The surface this 64-residue minibinder covered on its target, an SRPBCC domain-containing protein, was built from helices, strands and loops, with aromatic and aliphatic side chains set among polar and charged ones. All structures and binding outcomes here were estimated by computation, and none was measured.

Target sequence: MNERGKDAVVSVVVGAGPGRVWKALTDPSDVREYFLGTNVTSTWQEGDPVTFAGEWKGKAYEDKGTVLESRPNELLRISHFSPLSGLPDIPENYHTVEYRLAPKDDGTEVTITQGNNRSDSEAEESAKLWEMILGNLKDYLAR

Starting binder: LNFPFFSLSIDGDGPFSREELEEMKAEAEKAIKDYKSGSSSSSYSLSQIRAIERFRDFLKEKLQ

Structure prediction before any mutation:
């Protein structure tokens, strides 16, 4: 069995309490604001589906996954698959994405870990994208 | 404005051509320009414009 790529791990400290951060991660209206217009849909209960949808110039996408672990204000872990990847929709082709919230300084440290990457290059590109999102989240919550 | 975040991390160039990525960057640049010119038709908040600026910068690096 071949080894997958490394995890992508990024973090930021945001100037908001963990309850507000949890709402920003899970409320569709918040997500649209910092996540480049992405429409998220889920109950956020373990075992339930999660979808991420959007459209750019007629090219729609609807990524999908399952809530793997949901501990409000502490941890959200999901699986994630993009049909636009062109890969088969099988468990081996899903990433894991974890948000971990911890008190730090006067705010909340949000750490994103993406696992089951196909290569170190994919992990590195994903880290850049997640850093962008975490920067957006920090700016969004600074109000 | 909606940009397809998750599709951008797929190996290689992903599902979007270089031409499409250039279009995304141009669209982001236009939104920033309209906001900074004080257009009353711009509905973006400051935090949304900062997010669009980060996205523009990401695309600029990816396209180099």
């Amino acid at each position: 069995m071949n080894e997958r790529g490394k995890d992508a791990v990024v973090s930021v400290v945001v100037g908001a309490g963990p309850g507000r951060v949890w709402k920003a991660l899970t409320d569709p209206s918040d997500v649209r604001e910092y996540f480049l217009g992405t429409n998220v849909t889920s109950t956020w209960q373990e075992g339930d589906p999660v979808t991420f949808a959007g459209e750019w110039k007629g090219k729609a996408y609807e990524d999908k996954g399952t809530v793997l672990e949901s501990r409000p204000n502490e941890l959200l872990r999901i699986s994630h698959f993009s049909p636009l990847s062109g890969l088969p929709d099988i468990p081996e082709n899903y990433h894991t994405v974890e948000y971990r919230l911890a008190p730090k300084d006067d705010g909340t440290e949000v750490t994103i870990t993406q696992g089951n990457n196909r290569s170190d290059s994919e992990a590195e590109e994903s880290a850049k994208l997640w850093e962008m999102i975490l920067g957006n989240l920090k700016d969004y919550l600074a109000r | 404005l909606n940009f397809p975040f998750f599709s951008l991390s797929i190996d290689g160039d992903g599902p979007f051509s270089r031409e499409e990525l250039e279009e995304m960057k141009a669209e982001a640049e236009k939104a920033i320009k309209d906001y900074k010119s004080g257009s009353s038709s711009s509905s973006y908040s400051l935090s949304q414009i900062r997010a669009i600026e980060r996205f523009r910068d990401f695309l600029k690096e990816k396209l180099q």

Each variant was made from, and compared with, the best design so far, the incumbent. Mutated residues are always the binder's, and the residues they touch are the target's.

The first variant paired p.Met24Phe, in helix 2, with p.Arg50Gln, in helix 3. Met24 had rested on Trp56, and Arg50 on Asp139. According to the structural model, the pair left binding about the same. Phe24 kept the tryptophan contact while Gln50 only grazed the target, suggesting that Arg50 had contributed little. The starting design remained the incumbent.

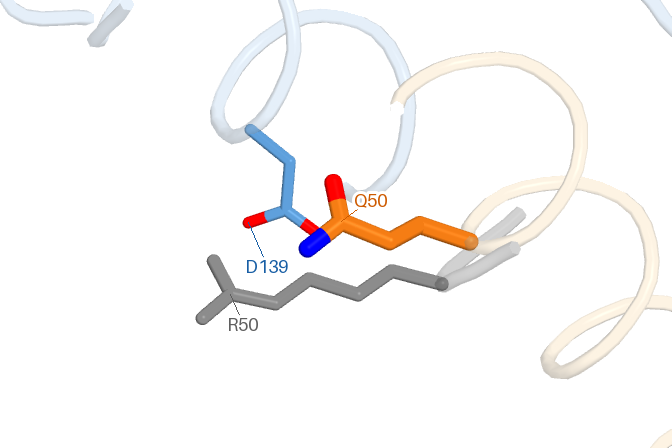
The p.Arg50Gln site beside target Asp139, with the old side chain gray, the new one orange and the target blue. These views use one predicted model apiece and draw its polar contacts as dashes; a bond that most other predictions lack is treated as absent in the text.

Next came p.Phe5Val and p.Gln48Phe. Phe5, in helix 1, had sat among Phe35, Leu36, Leu129, Trp130, Met132 and Ile133; Gln48, in helix 3, had hydrogen-bonded to Glu33. With these mutations, the predicted interaction was reinforced. Val5 gave up Trp130 and Met132, while Phe48 lay across Glu33 and Leu36. Either relief of crowding or the added hydrophobic cover could have helped. Both mutations were carried forward.

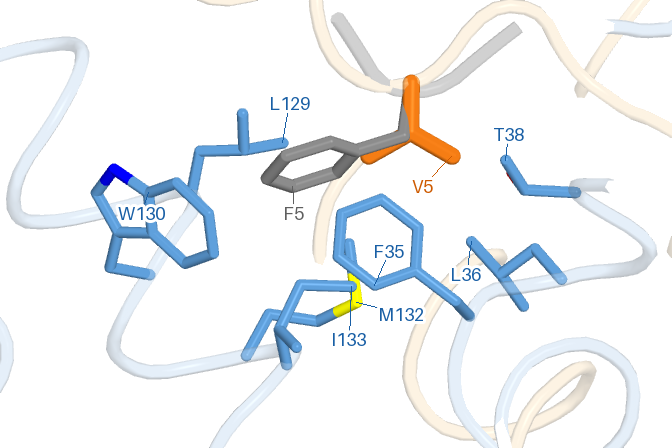
The p.Phe5Val site among target Phe35, Leu36, Leu129, Trp130, Met132 and Ile133.

Two loop mutations followed, p.Asn2Ser and p.Ile10Tyr. Asn2 had hydrogen-bonded to Tyr61 and the backbones of Gly37 and Glu55; Ile10 had touched only Ser85. The thing to know about this pair is that it strengthened the modelled interaction. Ser2 kept the bonds to Glu55 and Tyr61. Tyr10 nestled against Ser82, Ser85, Leu87 and His95 and hydrogen-bonded to the backbones of His80, Ser82 and Asn93. A ring bearing a hydroxyl plausibly suited this polar niche, though it was not tested alone. This variant became the incumbent.

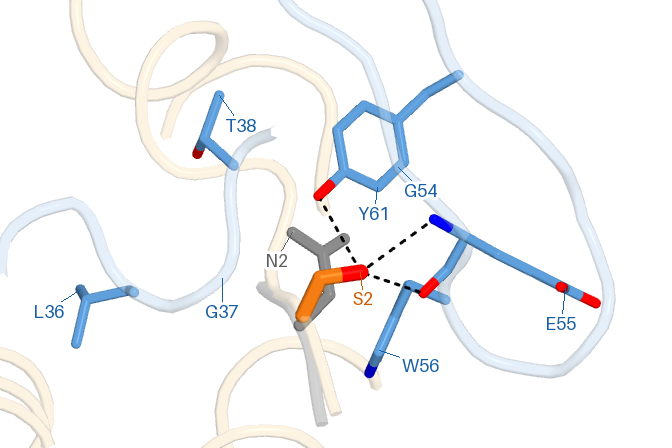
The p.Asn2Ser site near target Gly37, Glu55 and Tyr61.

Another variant combined p.Leu8Glu and p.Asp11Glu. Leu8, in helix 1, had leaned on Leu129, and Asp11, in the following loop, on Glu122. For this pair, predicted binding was lower. Neither glutamate found a lasting partner, and a charge was probably a poor substitute for leucine against leucine.

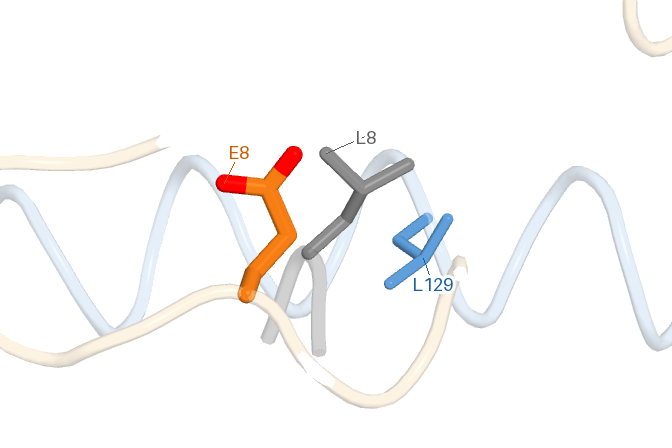
The p.Leu8Glu site beside target Leu129.

Then came p.Glu20Phe and p.Arg54Ser. Glu20, in helix 2, had touched Trp56; Arg54, in helix 3, had lain along Met132 and Gly135, hydrogen-bonded to Asn136 and formed a salt bridge with Asp139. Predicted affinity was roughly retained from the incumbent, which stayed in place. Phe20 still met Trp56, and Ser54 kept only the Asn136 bond. Either the salt bridge was dispensable or the new ring offset its loss.

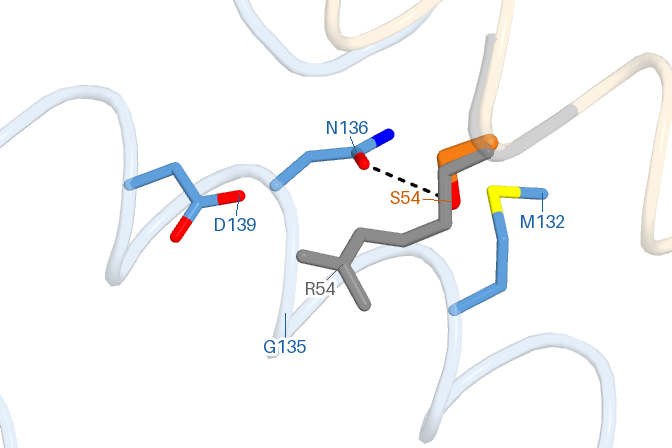
The p.Arg54Ser site with target Met132, Gly135, Asn136 and Asp139.

The reversion p.Val5Phe arrived with p.Ala51Ser. Val5 had contacted Leu36 and Leu129, and Ala51, in helix 3, Asn136. When it came to this pair, computed binding got worse. Phe5 regained its broad hydrophobic contacts, and Ser51 bonded to the Glu33 backbone. The added contacts did not explain the decline; crowding or burial of a hydroxyl might.

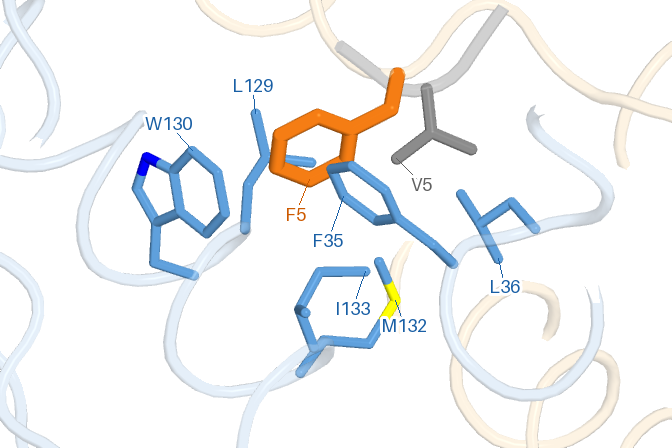
The p.Val5Phe site among target Phe35, Leu36, Leu129 and Trp130.

The next mutations were p.Phe6Val and p.Ser45Ile. Phe6, in helix 1, had occupied a pocket of Phe35, Phe52, His80, Val97 and Trp130; Ser45, in a loop, had hydrogen-bonded to Glu33. According to the model, binding decreased sharply. Val6 no longer reached Val97 or Trp130, probably leaving the pocket underfilled, and Ile45, lacking a hydroxyl, lost Glu33.

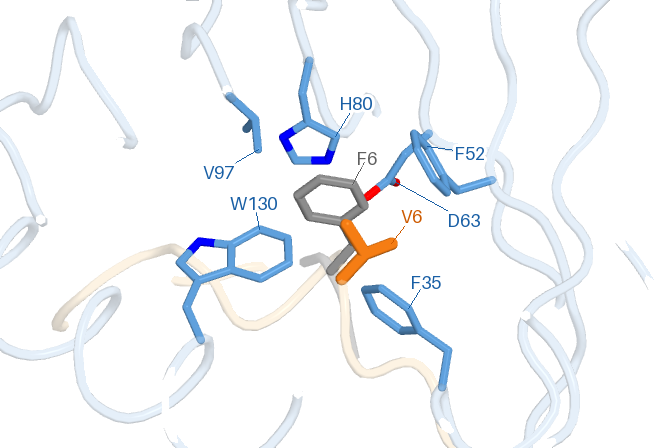
The p.Phe6Val site with target Phe35, Phe52, His80, Val97 and Trp130.

The mutation p.Val5Phe returned, now with p.Arg54Lys. Val5 had touched Leu36 and Leu129, and Arg54 the helical face from Met132 to Asp139. Through these changes, the predicted interaction was undermined. Phe5 again made broad contacts, and Lys54 kept only the salt bridge. Both variants restoring Phe5 declined, hinting that valine fitted better, although each carried a second change.

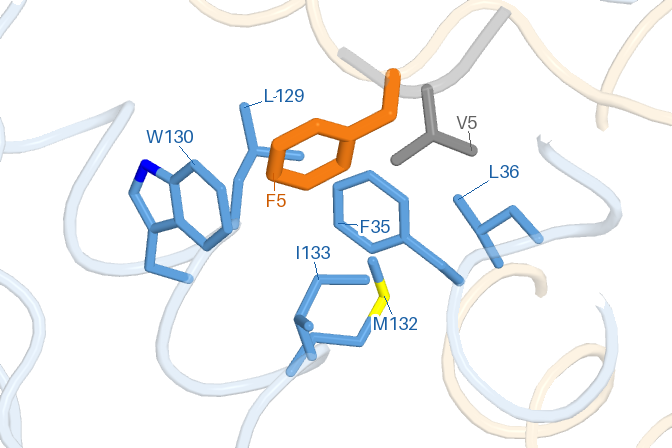
The p.Val5Phe site facing target Leu36, Leu129, Met132 and Ile133.

In another variant, p.Leu8Glu accompanied p.Phe16Tyr. Leu8 had met Leu129, and Phe16, in a loop, had spanned Trp56 and Leu84. The point here is that the pair weakened the modelled interaction. Glu8 merely brushed Ser82, Ser85 and Glu122, and Tyr16 held no stable contact, so lost hydrophobic packing was a likely cause.

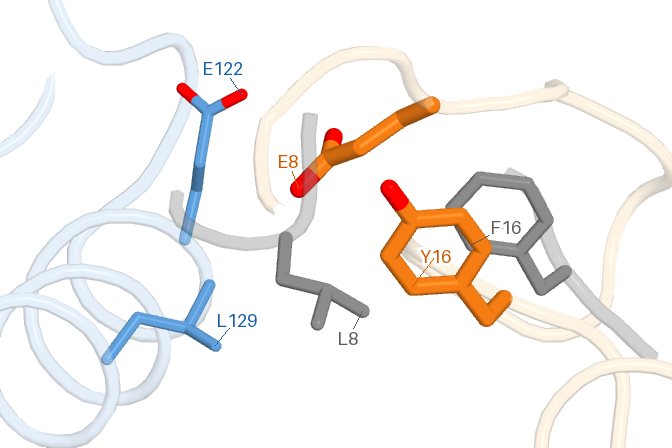
The p.Leu8Glu and p.Phe16Tyr sites with target Glu122 and Leu129, the old binder superposed on the new pose.

Next were p.Met24Pro and p.Phe58Val. Met24 had touched Trp56, and Phe58, in helix 3, had covered Lys128, Leu129 and Met132. For these mutations, predicted binding was much lower. Pro24 still met Trp56, but Val58 reached only Met132. Proline may have distorted helix 2 while the shorter valine left hydrophobic surface uncovered.

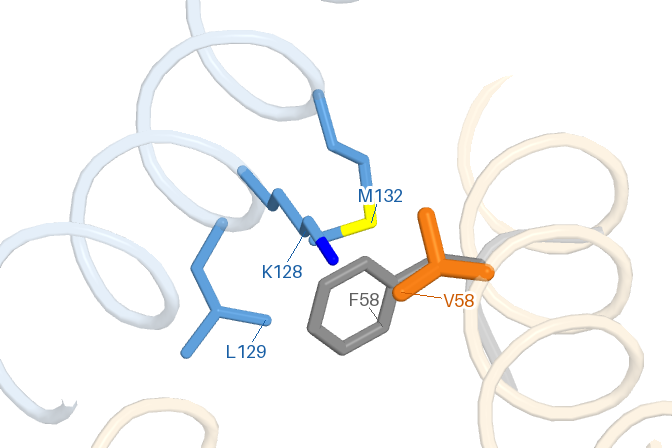
The p.Phe58Val site beside target Lys128, Leu129 and Met132.

The pair p.Pro4Ala and p.Ser9Glu followed. Pro4, just before helix 1, had lain against Trp56 and Tyr61; Ser9, within that helix, had bonded through its backbone to Ser126. Expected affinity was diminished versus the incumbent. Ala4 lost Trp56, while Glu9 hydrogen-bonded to His95 and Ser126. Those bonds perhaps could not repay a looser loop or a partly buried charge.

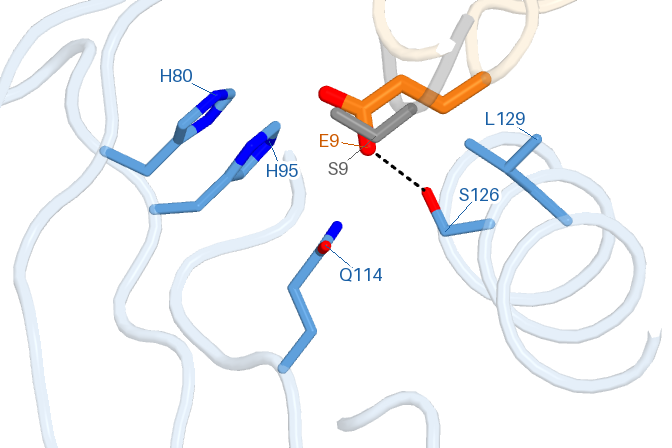
The p.Ser9Glu site near target His80, His95 and Ser126.

Helix 3 then received p.Ile52Lys and p.Arg54Leu. Ile52 had rested on Leu36, and Arg54 had bonded to Asn136 and Asp139. As for this variant, computed binding got far worse. Lys52 scarcely reached Leu36, and Leu54 touched Gly135 and Asn136 without polar bonds. Since Ser54 had been tolerated, the charge near Leu36 or the missing Asn136 bond seemed likelier causes than the lost salt bridge.

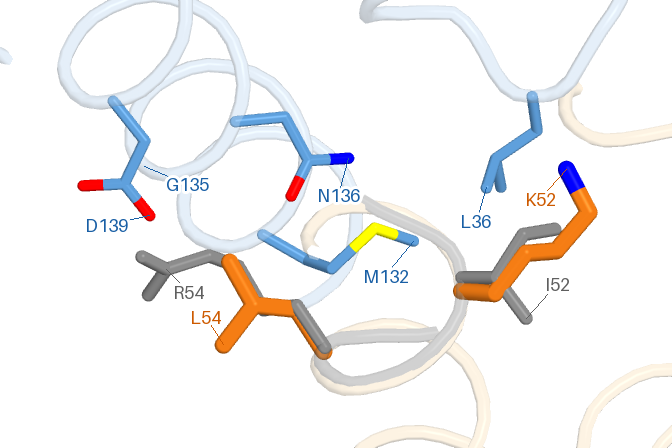
The p.Ile52Lys and p.Arg54Leu sites with target Leu36, Met132, Asn136 and Asp139.

Another pairing was p.Asp11Glu with p.Phe55Ile. Asp11 had bonded through its backbone to Glu122; Phe55, in helix 3, had bridged Leu36 and Met132. According to the model, the pair greatly decreased binding. Glu11 shifted to Ser121, while Ile55 kept both partners. The contacts did not readily explain so large a drop, though a branched side chain may have fitted less snugly than a ring.

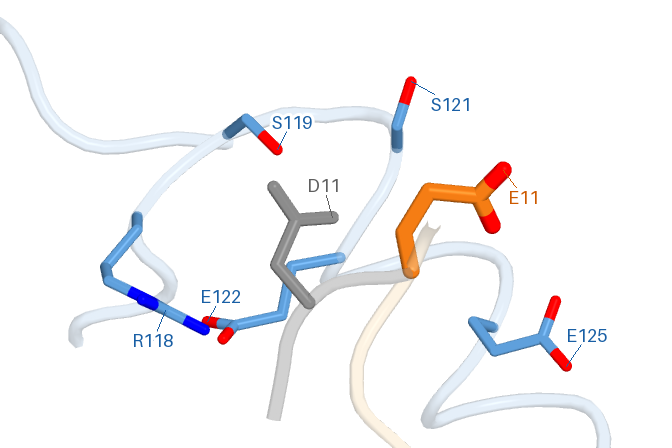
The p.Asp11Glu site near target Ser121 and Glu122.

The mutation p.Pro4Ala recurred with p.Glu27Asp. Pro4 had touched Trp56 and Tyr61, and Glu27, in helix 2, had hydrogen-bonded to Trp56. With these mutations, the predicted interaction was undermined. Asp27 kept that bond and added a salt bridge to Lys57, but Ala4 again lost Trp56, casting suspicion on the removal of proline.

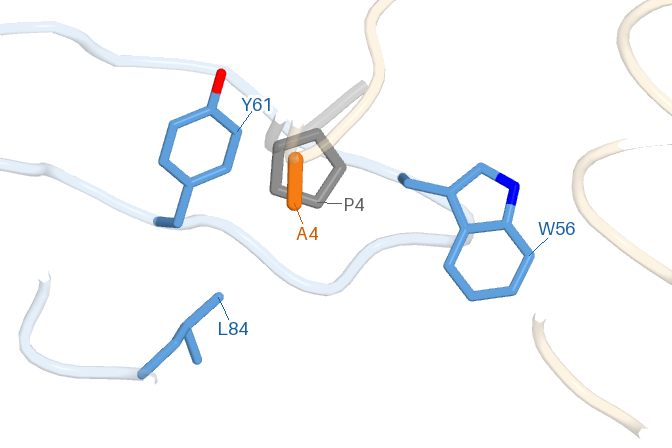
The p.Pro4Ala site with target Trp56, Tyr61 and Leu84.

Then came p.Phe6Met and p.Glu61Lys. Phe6 had filled its largely aromatic pocket, whereas Glu61, in helix 3, had only skimmed Lys128. The thing to know is that this pair left the modelled interaction essentially alone, and the incumbent stood. Lys61 made no persistent contact. Met6 lost Val97 but, unlike valine, reached Trp130, suggesting that a long hydrophobic side chain could stand in for the ring.

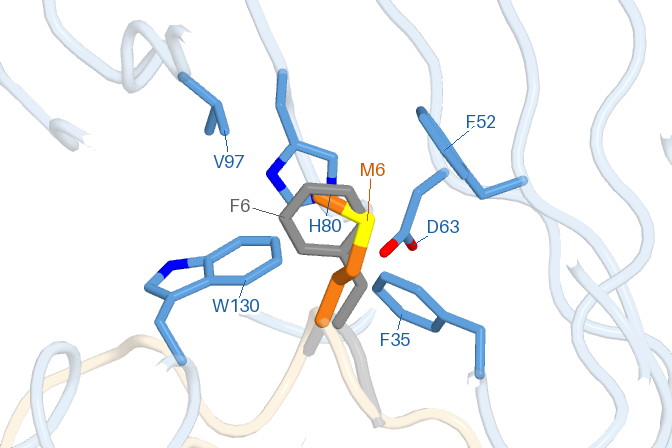
The p.Phe6Met site among target Phe35, Phe52, His80, Val97 and Trp130.

The mutations p.Phe48Ile and p.Ala51Met both fell in helix 3. Phe48 had covered Glu33 and Leu36, and Ala51 had touched Asn136. For this pair, predicted binding was lower. Ile48 hardly met Glu33, while Met51 spread over Glu33, Tyr34, Leu36 and Asn136. The methionine may have crowded the site or failed to make up for the lost ring.

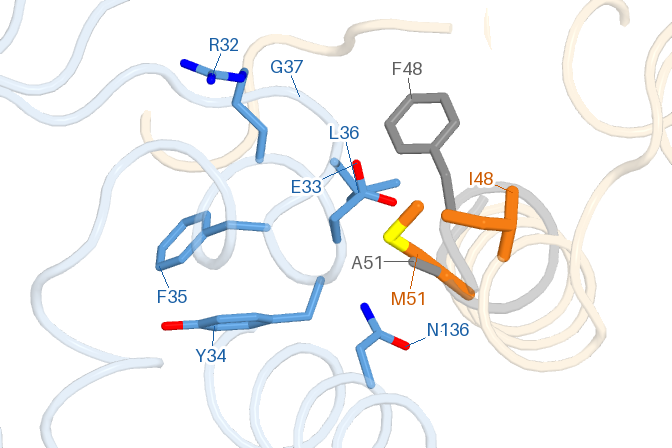
The p.Phe48Ile and p.Ala51Met sites with target Glu33, Tyr34, Leu36 and Asn136.

The best design overall was the third variant, carrying p.Asn2Ser, p.Phe5Val, p.Ile10Tyr and p.Gln48Phe. It was predicted to bind far better than the starting binder, with a confidently modelled interface.

Final binder: LSFPVFSLSYDGDGPFSREELEEMKAEAEKAIKDYKSGSSSSSYSLSFIRAIERFRDFLKEKLQ

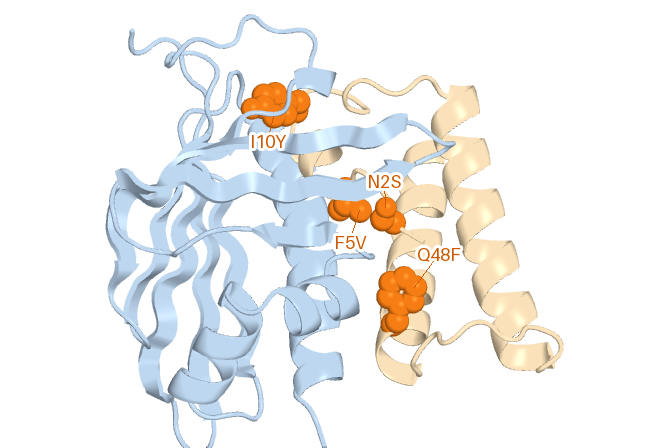
The whole final complex, with the target pale blue, the binder pale orange and the side chains that differ from the start as orange spheres.

Because mutations came in pairs, the preferences at single positions remain inferences. In and around binder helix 1, the predictions favored proline at 4 against target Trp56 and Tyr61, a compact valine at 5, phenylalanine or methionine at 6 reaching Trp130, leucine at 8 on Leu129, and tyrosine at 10 bonding to the target backbone. Along helix 3, they favored aromatic rings at 48, 55 and 58 and isoleucine at 52, together covering target Leu36, Leu129 and Met132, with alanine at 51 and a hydrogen-bonding partner for Asn136 at 54. They disfavored variants with glutamate at binder positions 8, 9 or 11, lysine at 52, tyrosine at 16, proline within helix 2, or smaller branched residues replacing the rings at 6, 48, 55 and 58.